One arginine on our target, an ankyrin repeat-containing protein from Musa, meets the starting nanobody in three ways: a salt bridge, side-chain packing and a backbone hydrogen bond. Around it lie helices and loops rich in leucine and proline.

Here is the target: MELVPELFTPMNRELLEAARSGDTNILGTSIPDVHVTAGGNSMLHIAAKQGHTDFCKRVLDLQPLLLPLKNARGDTPLHIAARAGHHQLVNDLISTATERSAQGDDRVRSLVQMANDVRNTALHEAVQNGHEQVVDALMAKAPGVSAVANNVNGVSPLFMAVECESVPIVRRLLEAGEASCDGPNGQTALHSAVLRNHGQYINYTSM

And here is the starting nanobody: EVQLVESGGGLVQAGGSLRLSCVASGITVRDSFLAWYRQPPGNERDWVATIVEDVILYADSVKGRFTVSRDNAKNTLYLQMNSLEPEDTATYYCWDFRSKIWGQGTLVTVSS

The two are predicted to dock like this:
Amino acid sequence: MELVPELFTPMNRELLEAARSGDTNILGTSIPDVHVTAGGNSMLHIAAKQGHTDFCKRVLDLQPLLLPLKNARGDTPLHIAARAGHHQLVNDLISTATERSAQGDDRVRSLVQMANDVRNTALHEAVQNGHEQVVDALMAKAPGVSAVANNVNGVSPLFMAVECESVPIVRRLLEAGEASCDGPNGQTALHSAVLRNHGQYINYTSM
Amino acid sequence: EVQLVESGGGLVQAGGSLRLSCVASGITVRDSFLAWYRQPPGNERDWVATIVEDVILYADSVKGRFTVSRDNAKNTLYLQMNSLEPEDTATYYCWDFRSKIWGQGTLVTVSS
Repeated sequence: MELVPELFTPMNRELLEAARSGDTNILGTSIPDVHVTAGGNSMLHIAAKQGHTDFCKRVLDLQPLLLPLKNARGDTPLHIAARAGHHQLVNDLISTATERSAQGDDRVRSLVQMANDVRNTALHEAVQNGHEQVVDALMAKAPGVSAVANNVNGVSPLFMAVECESVPIVRRLLEAGEASCDGPNGQTALHSAVLRNHGQYINYTSM
Repeated sequence: EVQLVESGGGLVQAGGSLRLSCVASGITVRDSFLAWYRQPPGNERDWVATIVEDVILYADSVKGRFTVSRDNAKNTLYLQMNSLEPEDTATYYCWDFRSKIWGQGTLVTVSS
């Protein structure tokens, strides 16, 4: 007989409210289906936006497969936590990936490098929103993530940090030593710093 | 039409190994969010492992003993099971998250 969970179930009001508030009381020992909103957000996406670390841990204990799940915009819960600035939750999500992976940490790096529909990684999201502690968490757990891929506009995390005039984030990305400078239409972070008259950045873009 | 066909199950002694296959049609394994589940006799299906892109996650009970891989040319998902224990006895299913399609399952029996 069919006891198989159906992983695509419309989000119900009680689960939605619990995820928004961080209320773990309705999280029993069995949540057989993945509940998603019309926008494809699971409970983990919703709770990650709010920064409900304990709720997220409980959900991941029950449904670890939600960790790499993309919503309708291609955002994983890590993208959402990074965009919202929840650095402790970012650390917890990455730690869960480590605990659930085989030997070696390449799978943690793979989660951190996942791209949404505009090819932003979680690092792009943290940089765009000025979240220094999230940048630190991502860089600590996945060194070299700053050298990874440009978004759909050809923009690297470093270029984005220069455009946002986020000196502490620029410094952090450059200290990794592998940051891509790429920006749109062949413009680099150096070109942007010159156009914005921020000569202090020029010394950081040297190899 | 999505179709998943598991194979490779059988009887094995504790400590042994098996490799399960899940041949997919109607989806591209490389681009899919796939999982292995197992259903022990008389119990509900339990999550075993998930693969999406280059992210692979395992249940605690199988971490270090089971390995997920895929062969994109054959459009096939694999589950390599090592150091099998009697508690690993179950029908093993592959699952496509997007289409909500299960395979028919393949039985693994681990004898003491």

Numbering runs sequentially along each chain, with no antibody scheme. Every structure and verdict on binding here is computed, with no experiment behind it. Each mutant changes one binder residue and faces the incumbent, our best design so far.

## Mutant 1: position 58

With phenylalanine in place of Tyr58, in CDR2, the predicted change in binding is nil. Either residue bonds backbone to backbone with that arginine, the target's Arg100, and rests against its Ala102. The hydroxyl seems dispensable, and the incumbent stays.

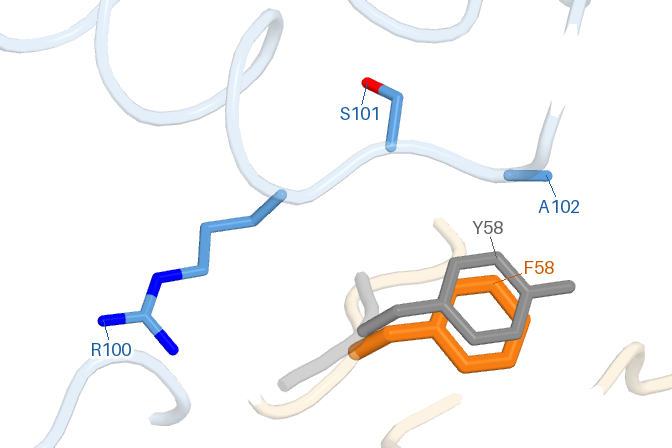
Phenylalanine (orange) in place of Tyr58 (gray), beside target Arg100, Ser101 and Ala102 (blue). Dashes in these pictures mark polar contacts in a single prediction; the text goes by what most predictions agree on, which may be fewer bonds.

## Mutant 2: position 57

Alanine in place of Leu57 is thought to leave the binder far less able to bind. The leucine lies against target Leu67, Pro68 and Arg100, a spread that a methyl group probably cannot cover. The mutant finds no reliable pose.

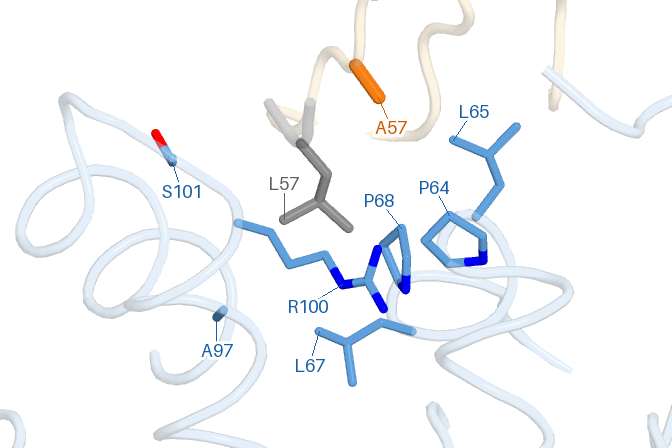
Alanine in place of Leu57, near target Leu67, Pro68 and Arg100.

## Mutant 3: position 54

With asparagine in place of Asp54, the modelled complex is likely about as tight as the incumbent's. The backbone still bonds to target Ser110 and adds Arg107, while binder Phe97 leaves target Leu7. The charge appears unimportant, and we keep aspartate.

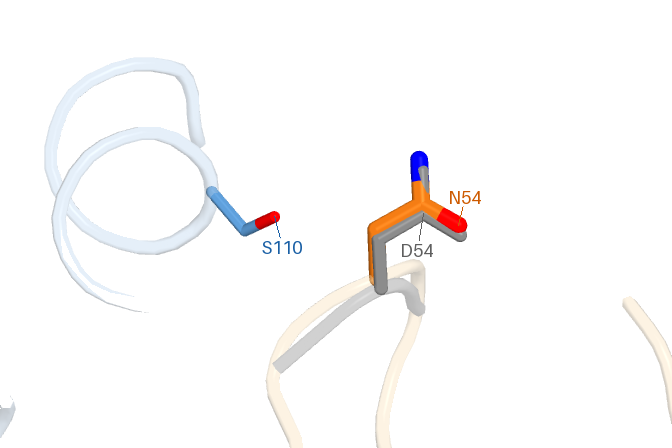
Asparagine in place of Asp54, beside target Ser110.

## Mutant 4: position 52

Phenylalanine in place of Val52 probably boosts affinity, by the prediction. Valine touches only target Pro68, whereas the ring also reaches Lys70 and Met114, plausibly burying more nonpolar surface. Binder Thr50 picks up target Leu65, although binder Phe97 loses Leu7. This becomes the incumbent.

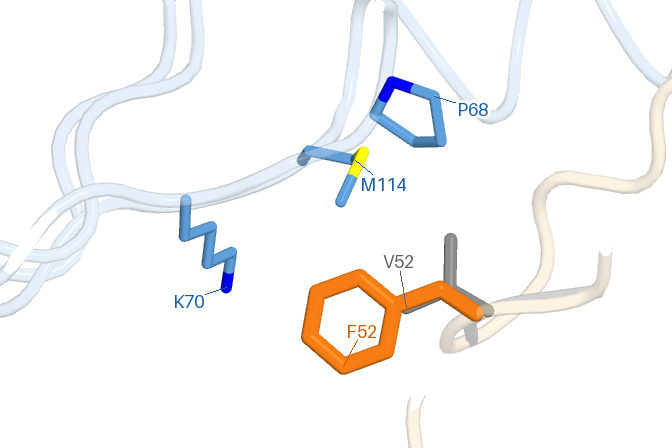
Phenylalanine in place of Val52, with target Pro68, Lys70 and Met114.

## Mutant 5: position 56

For proline in place of Ile56, we get a large predicted drop in binding. Isoleucine leans on target Arg107, and the mutant has no dependable placement. Proline removes a backbone NH and restricts the chain, which may distort this closely engaged part of CDR2.

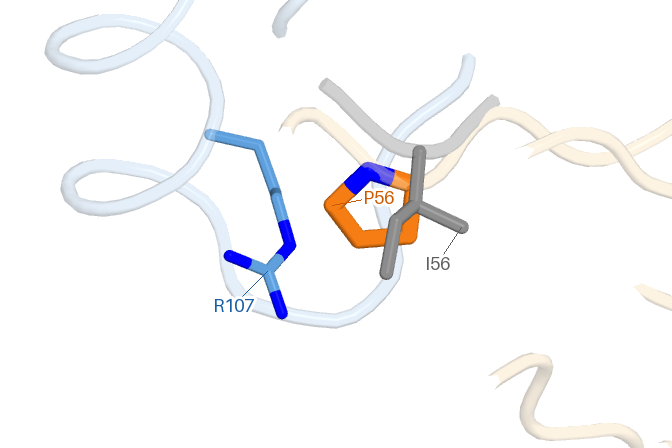
Proline in place of Ile56, overlaid on the earlier pose beside target Arg107.

## Mutant 6: position 99

Alanine in place of Ser99, in CDR3, is expected to make the binder less able to bind. Serine only grazes target Leu7, and alanine holds no lasting contact. So small a difference hardly explains the result, and serine stays.

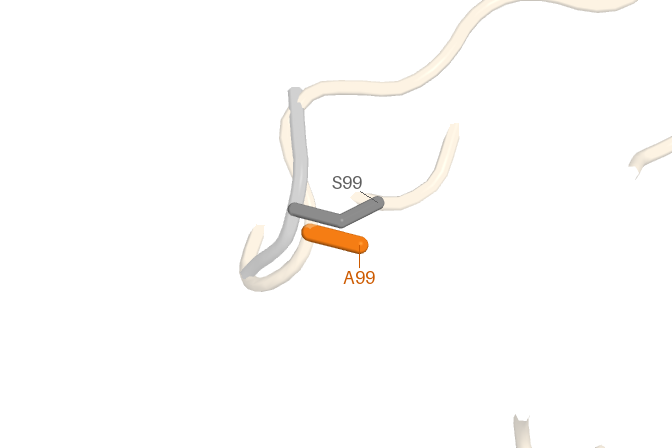
Alanine in place of Ser99, the old binder overlaid on the new pose, with no target residue close enough to draw.

## Mutant 7: position 53

With isoleucine in place of Glu53, the predicted complex is much looser. Glutamate forms a salt bridge with target Lys70 and touches Met114. Isoleucine cannot pair with that charge, which may be why no convincing pose emerges.

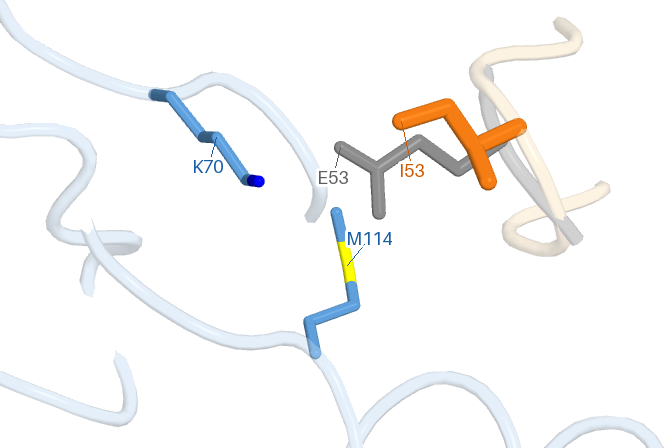
Isoleucine in place of Glu53, overlaid on the earlier pose near target Lys70 and Met114.

## Mutant 8: position 52

Leucine in place of Phe52 sharply lowers computed affinity. It keeps target Pro68 but gives up Lys70 and Met114. The binder's Phe33, Glu53 and Asp54 also lose contact with target Pro68, Met114 and Arg107, respectively. Hydrophobicity alone seems insufficient without the ring's reach, so phenylalanine stays.

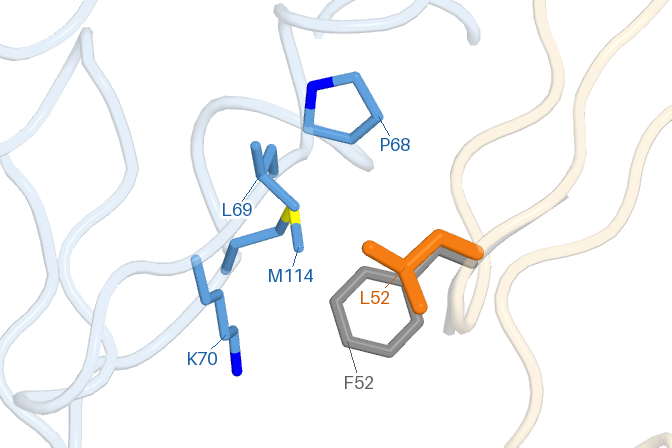
Leucine in place of Phe52, with target Pro68, Lys70 and Met114.

## Mutant 9: position 33

For leucine in place of Phe33, in CDR1, the forecast is an increase in binding. Leucine keeps target Leu65 and Leu69 while releasing Pro68. Binder Trp47 trades target Leu65 for Arg100, and binder Trp95 takes up Leu65. Binder Asp54 and Lys100 lose target Arg107 and Phe8, respectively. Perhaps the smaller side chain lets the surfaces settle better. We carry it forward.

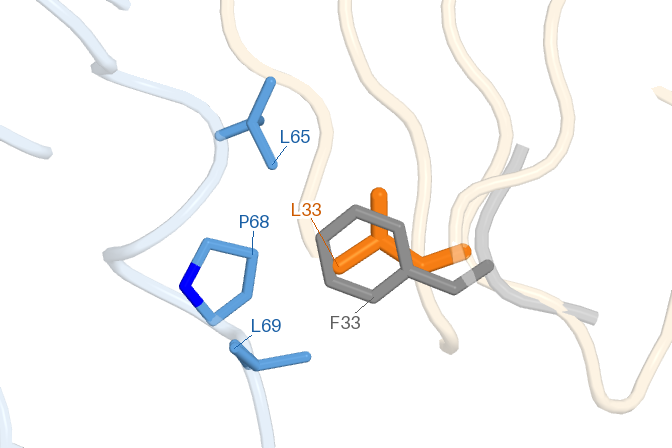
Leucine in place of Phe33, against target Leu65, Pro68 and Leu69.

## Mutant 10: position 98

Valine in place of Arg98, in CDR3, is predicted to leave the binder much less able to bind. Arginine rests on target Leu7, and the mutant cannot be placed with confidence. A short, branched side chain may lack the necessary reach.

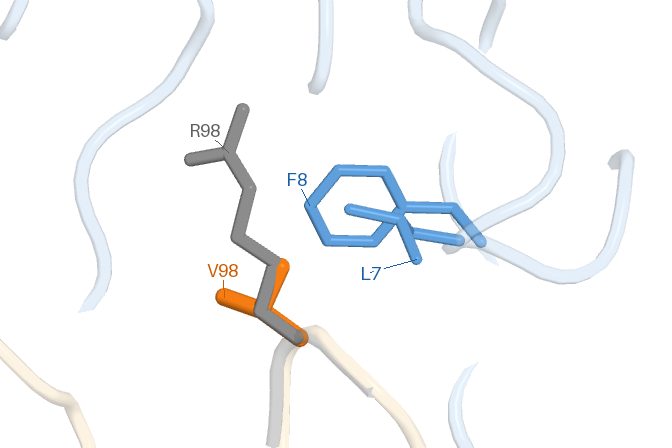
Valine in place of Arg98, overlaid on the earlier pose near target Leu7 and Phe8.

## Mutant 11: position 55

With phenylalanine in place of Val55, the modelled complex is likely far looser. The ring retains target Pro68, Ser110 and Leu111, adds Leu67, Ala97 and Arg107, and loses Met114. Binder Lys100 regains target Phe8, but binder Glu53 and Leu57 come off target Met114 and Pro68, respectively. The extra bulk seems to dislodge its neighbours.

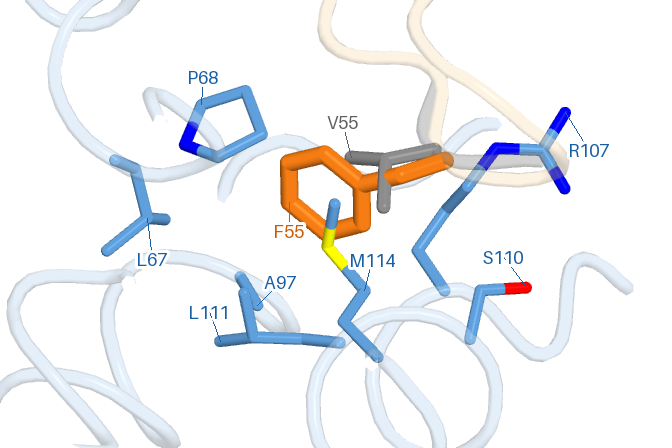
Phenylalanine in place of Val55, among target Pro68, Ser110, Leu111 and Met114.

## Mutant 12: position 97

Methionine in place of Phe97, in CDR3, leaves predicted affinity about the same. It keeps target Val34 and Leu69 while dropping Phe8 and Leu65, so the ring's wider coverage appears optional. The incumbent stands.

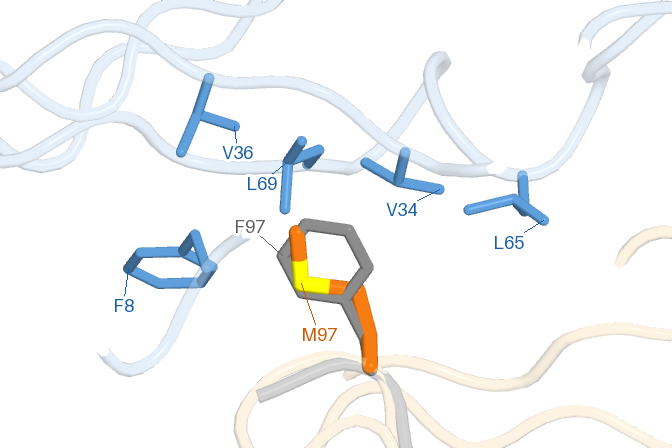
Methionine in place of Phe97, near target Phe8, Val34, Leu65 and Leu69.

## Mutant 13: position 50

For tryptophan in place of Thr50, in CDR2, the prediction is a steep decrease in binding. Threonine already sits against target Leu65, probably leaving too little room for an indole. No trustworthy pose results.

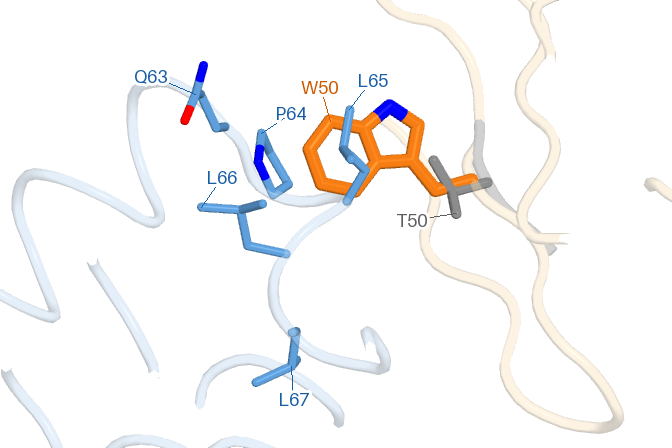
Tryptophan in place of Thr50, overlaid on the earlier pose near target Pro64 and Leu65.

## Mutant 14: position 98

Tyrosine in place of Arg98 is expected to leave the binder far less able to bind. Arginine's contact with target Leu7 gives way to an uncertain pose. Since valine fares similarly, size alone seems a poor explanation, and flexibility or charge may matter.

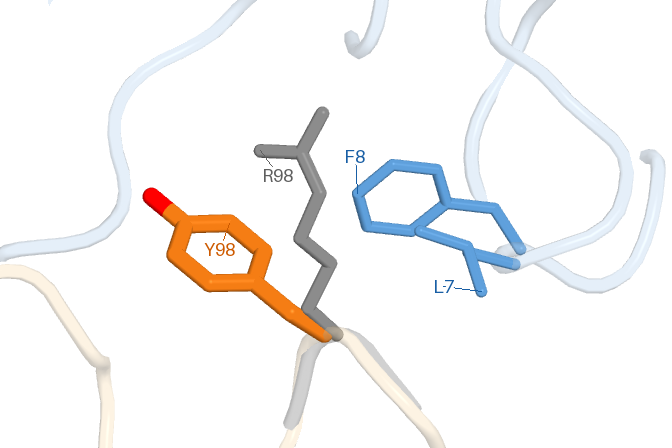
Tyrosine in place of Arg98, overlaid on the earlier pose near target Leu7 and Phe8.

## Mutant 15: position 97

With proline in place of Phe97, the modelled complex is likely tighter. Proline keeps only target Val34, but binder Tyr37 now meets target Leu65, and binder Arg98 bonds backbone to backbone with target Phe8. Proline may hold CDR3 in a shape that suits this bond. It joins the incumbent.

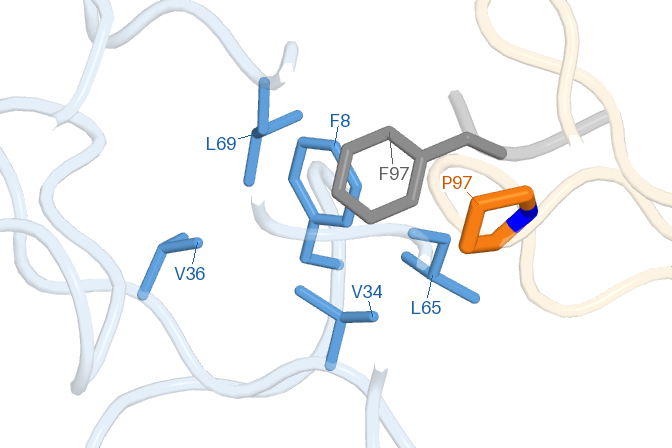
Proline in place of Phe97, near target Phe8, Val34, Leu65 and Leu69.

## Mutant 16: position 97

Aspartate in place of Pro97 greatly lowers predicted affinity. Where proline touches target Val34, the mutant offers no settled pose. It frees the backbone and brings charge to a nonpolar patch, and either could be costly.

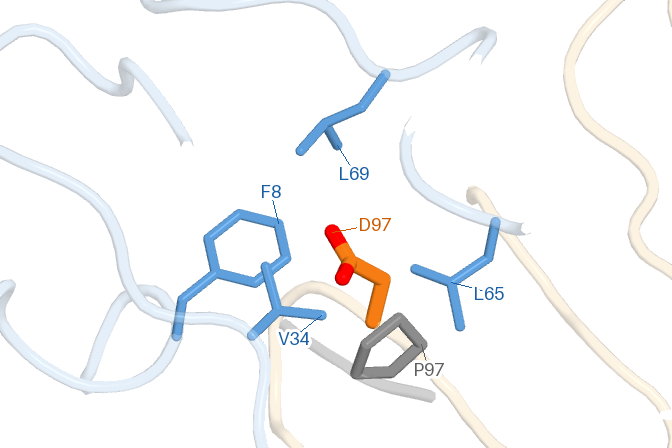
Aspartate in place of Pro97, overlaid on the earlier pose near target Val34 and Leu69.

## Mutant 17: position 98

For isoleucine in place of Arg98, the computed effect on binding is a decrease. Arginine packs against target Leu7 and Phe8 and makes the backbone bond, whereas isoleucine merely brushes those residues and Leu69. Binder Trp95 gains target Val34, but binder Tyr37 loses Leu65. Arginine's long, flexible chain seems to fit better, and it stays.

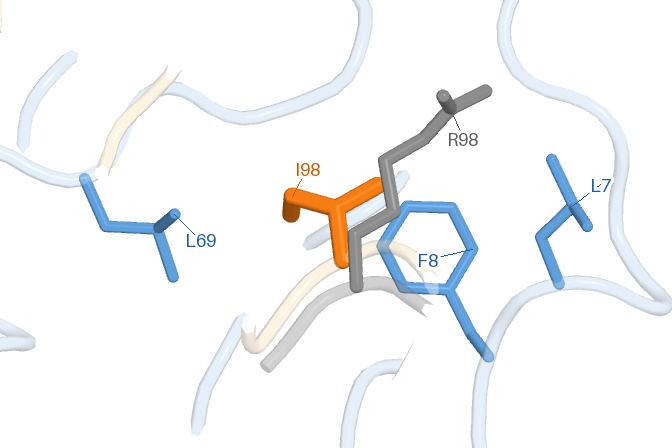
Isoleucine in place of Arg98, beside target Leu7, Phe8 and Leu69.

## Mutant 18: position 97

Lysine in place of Pro97 is predicted to leave the binder far less able to bind. Proline's contact with target Val34 again gives way to an unreliable pose. With phenylalanine and methionine tolerated earlier, the likely trouble is charge of either sign.

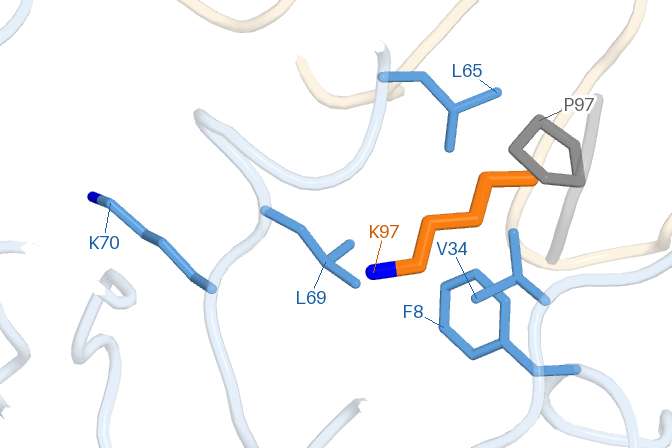
Lysine in place of Pro97, overlaid on the earlier pose near target Val34, Leu69 and Lys70.

## What the target wants

Our best design is mutant 15, carrying Leu33, Phe52 and Pro97. Its interface is modelled with confidence, and its predicted binding is far better than at the start.

Here is its sequence: EVQLVESGGGLVQAGGSLRLSCVASGITVRDSLLAWYRQPPGNERDWVATIFEDVILYADSVKGRFTVSRDNAKNTLYLQMNSLEPEDTATYYCWDPRSKIWGQGTLVTVSS

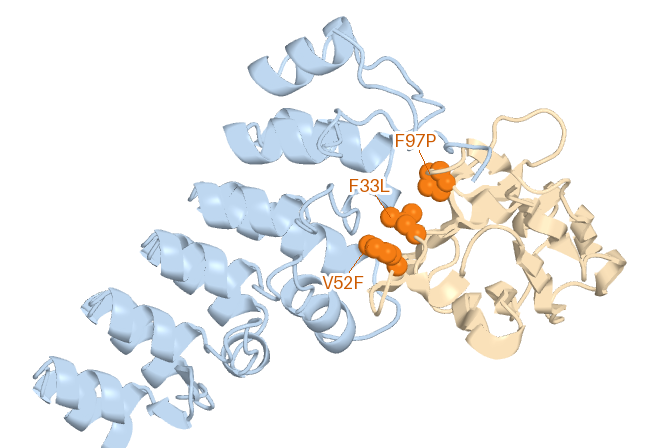
The final complex, target pale blue and binder pale orange, with the changed side chains as orange spheres.

The predictions favor a closely fitted CDR2. Around target Pro68 and Met114, that means an aromatic ring at binder position 52 and a compact valine at 55. Glu53 pairs with target Lys70, Leu57 covers target Leu67 and Arg100, and the backbones at binder positions 54 and 58 supply hydrogen bonds, with some latitude in their side chains.

Against target Leu65, they favor leucine at binder position 33 and a small residue at 50. In CDR3, they prefer proline at 97 beside target Val34, arginine at 98 along target Leu7 and Phe8, and serine at 99.

In the binder, they argue against bulk at 50 or 55, leucine at 52, proline at 56, trimming Leu57, charge at 97, and hydrophobic replacements for Glu53 or Arg98.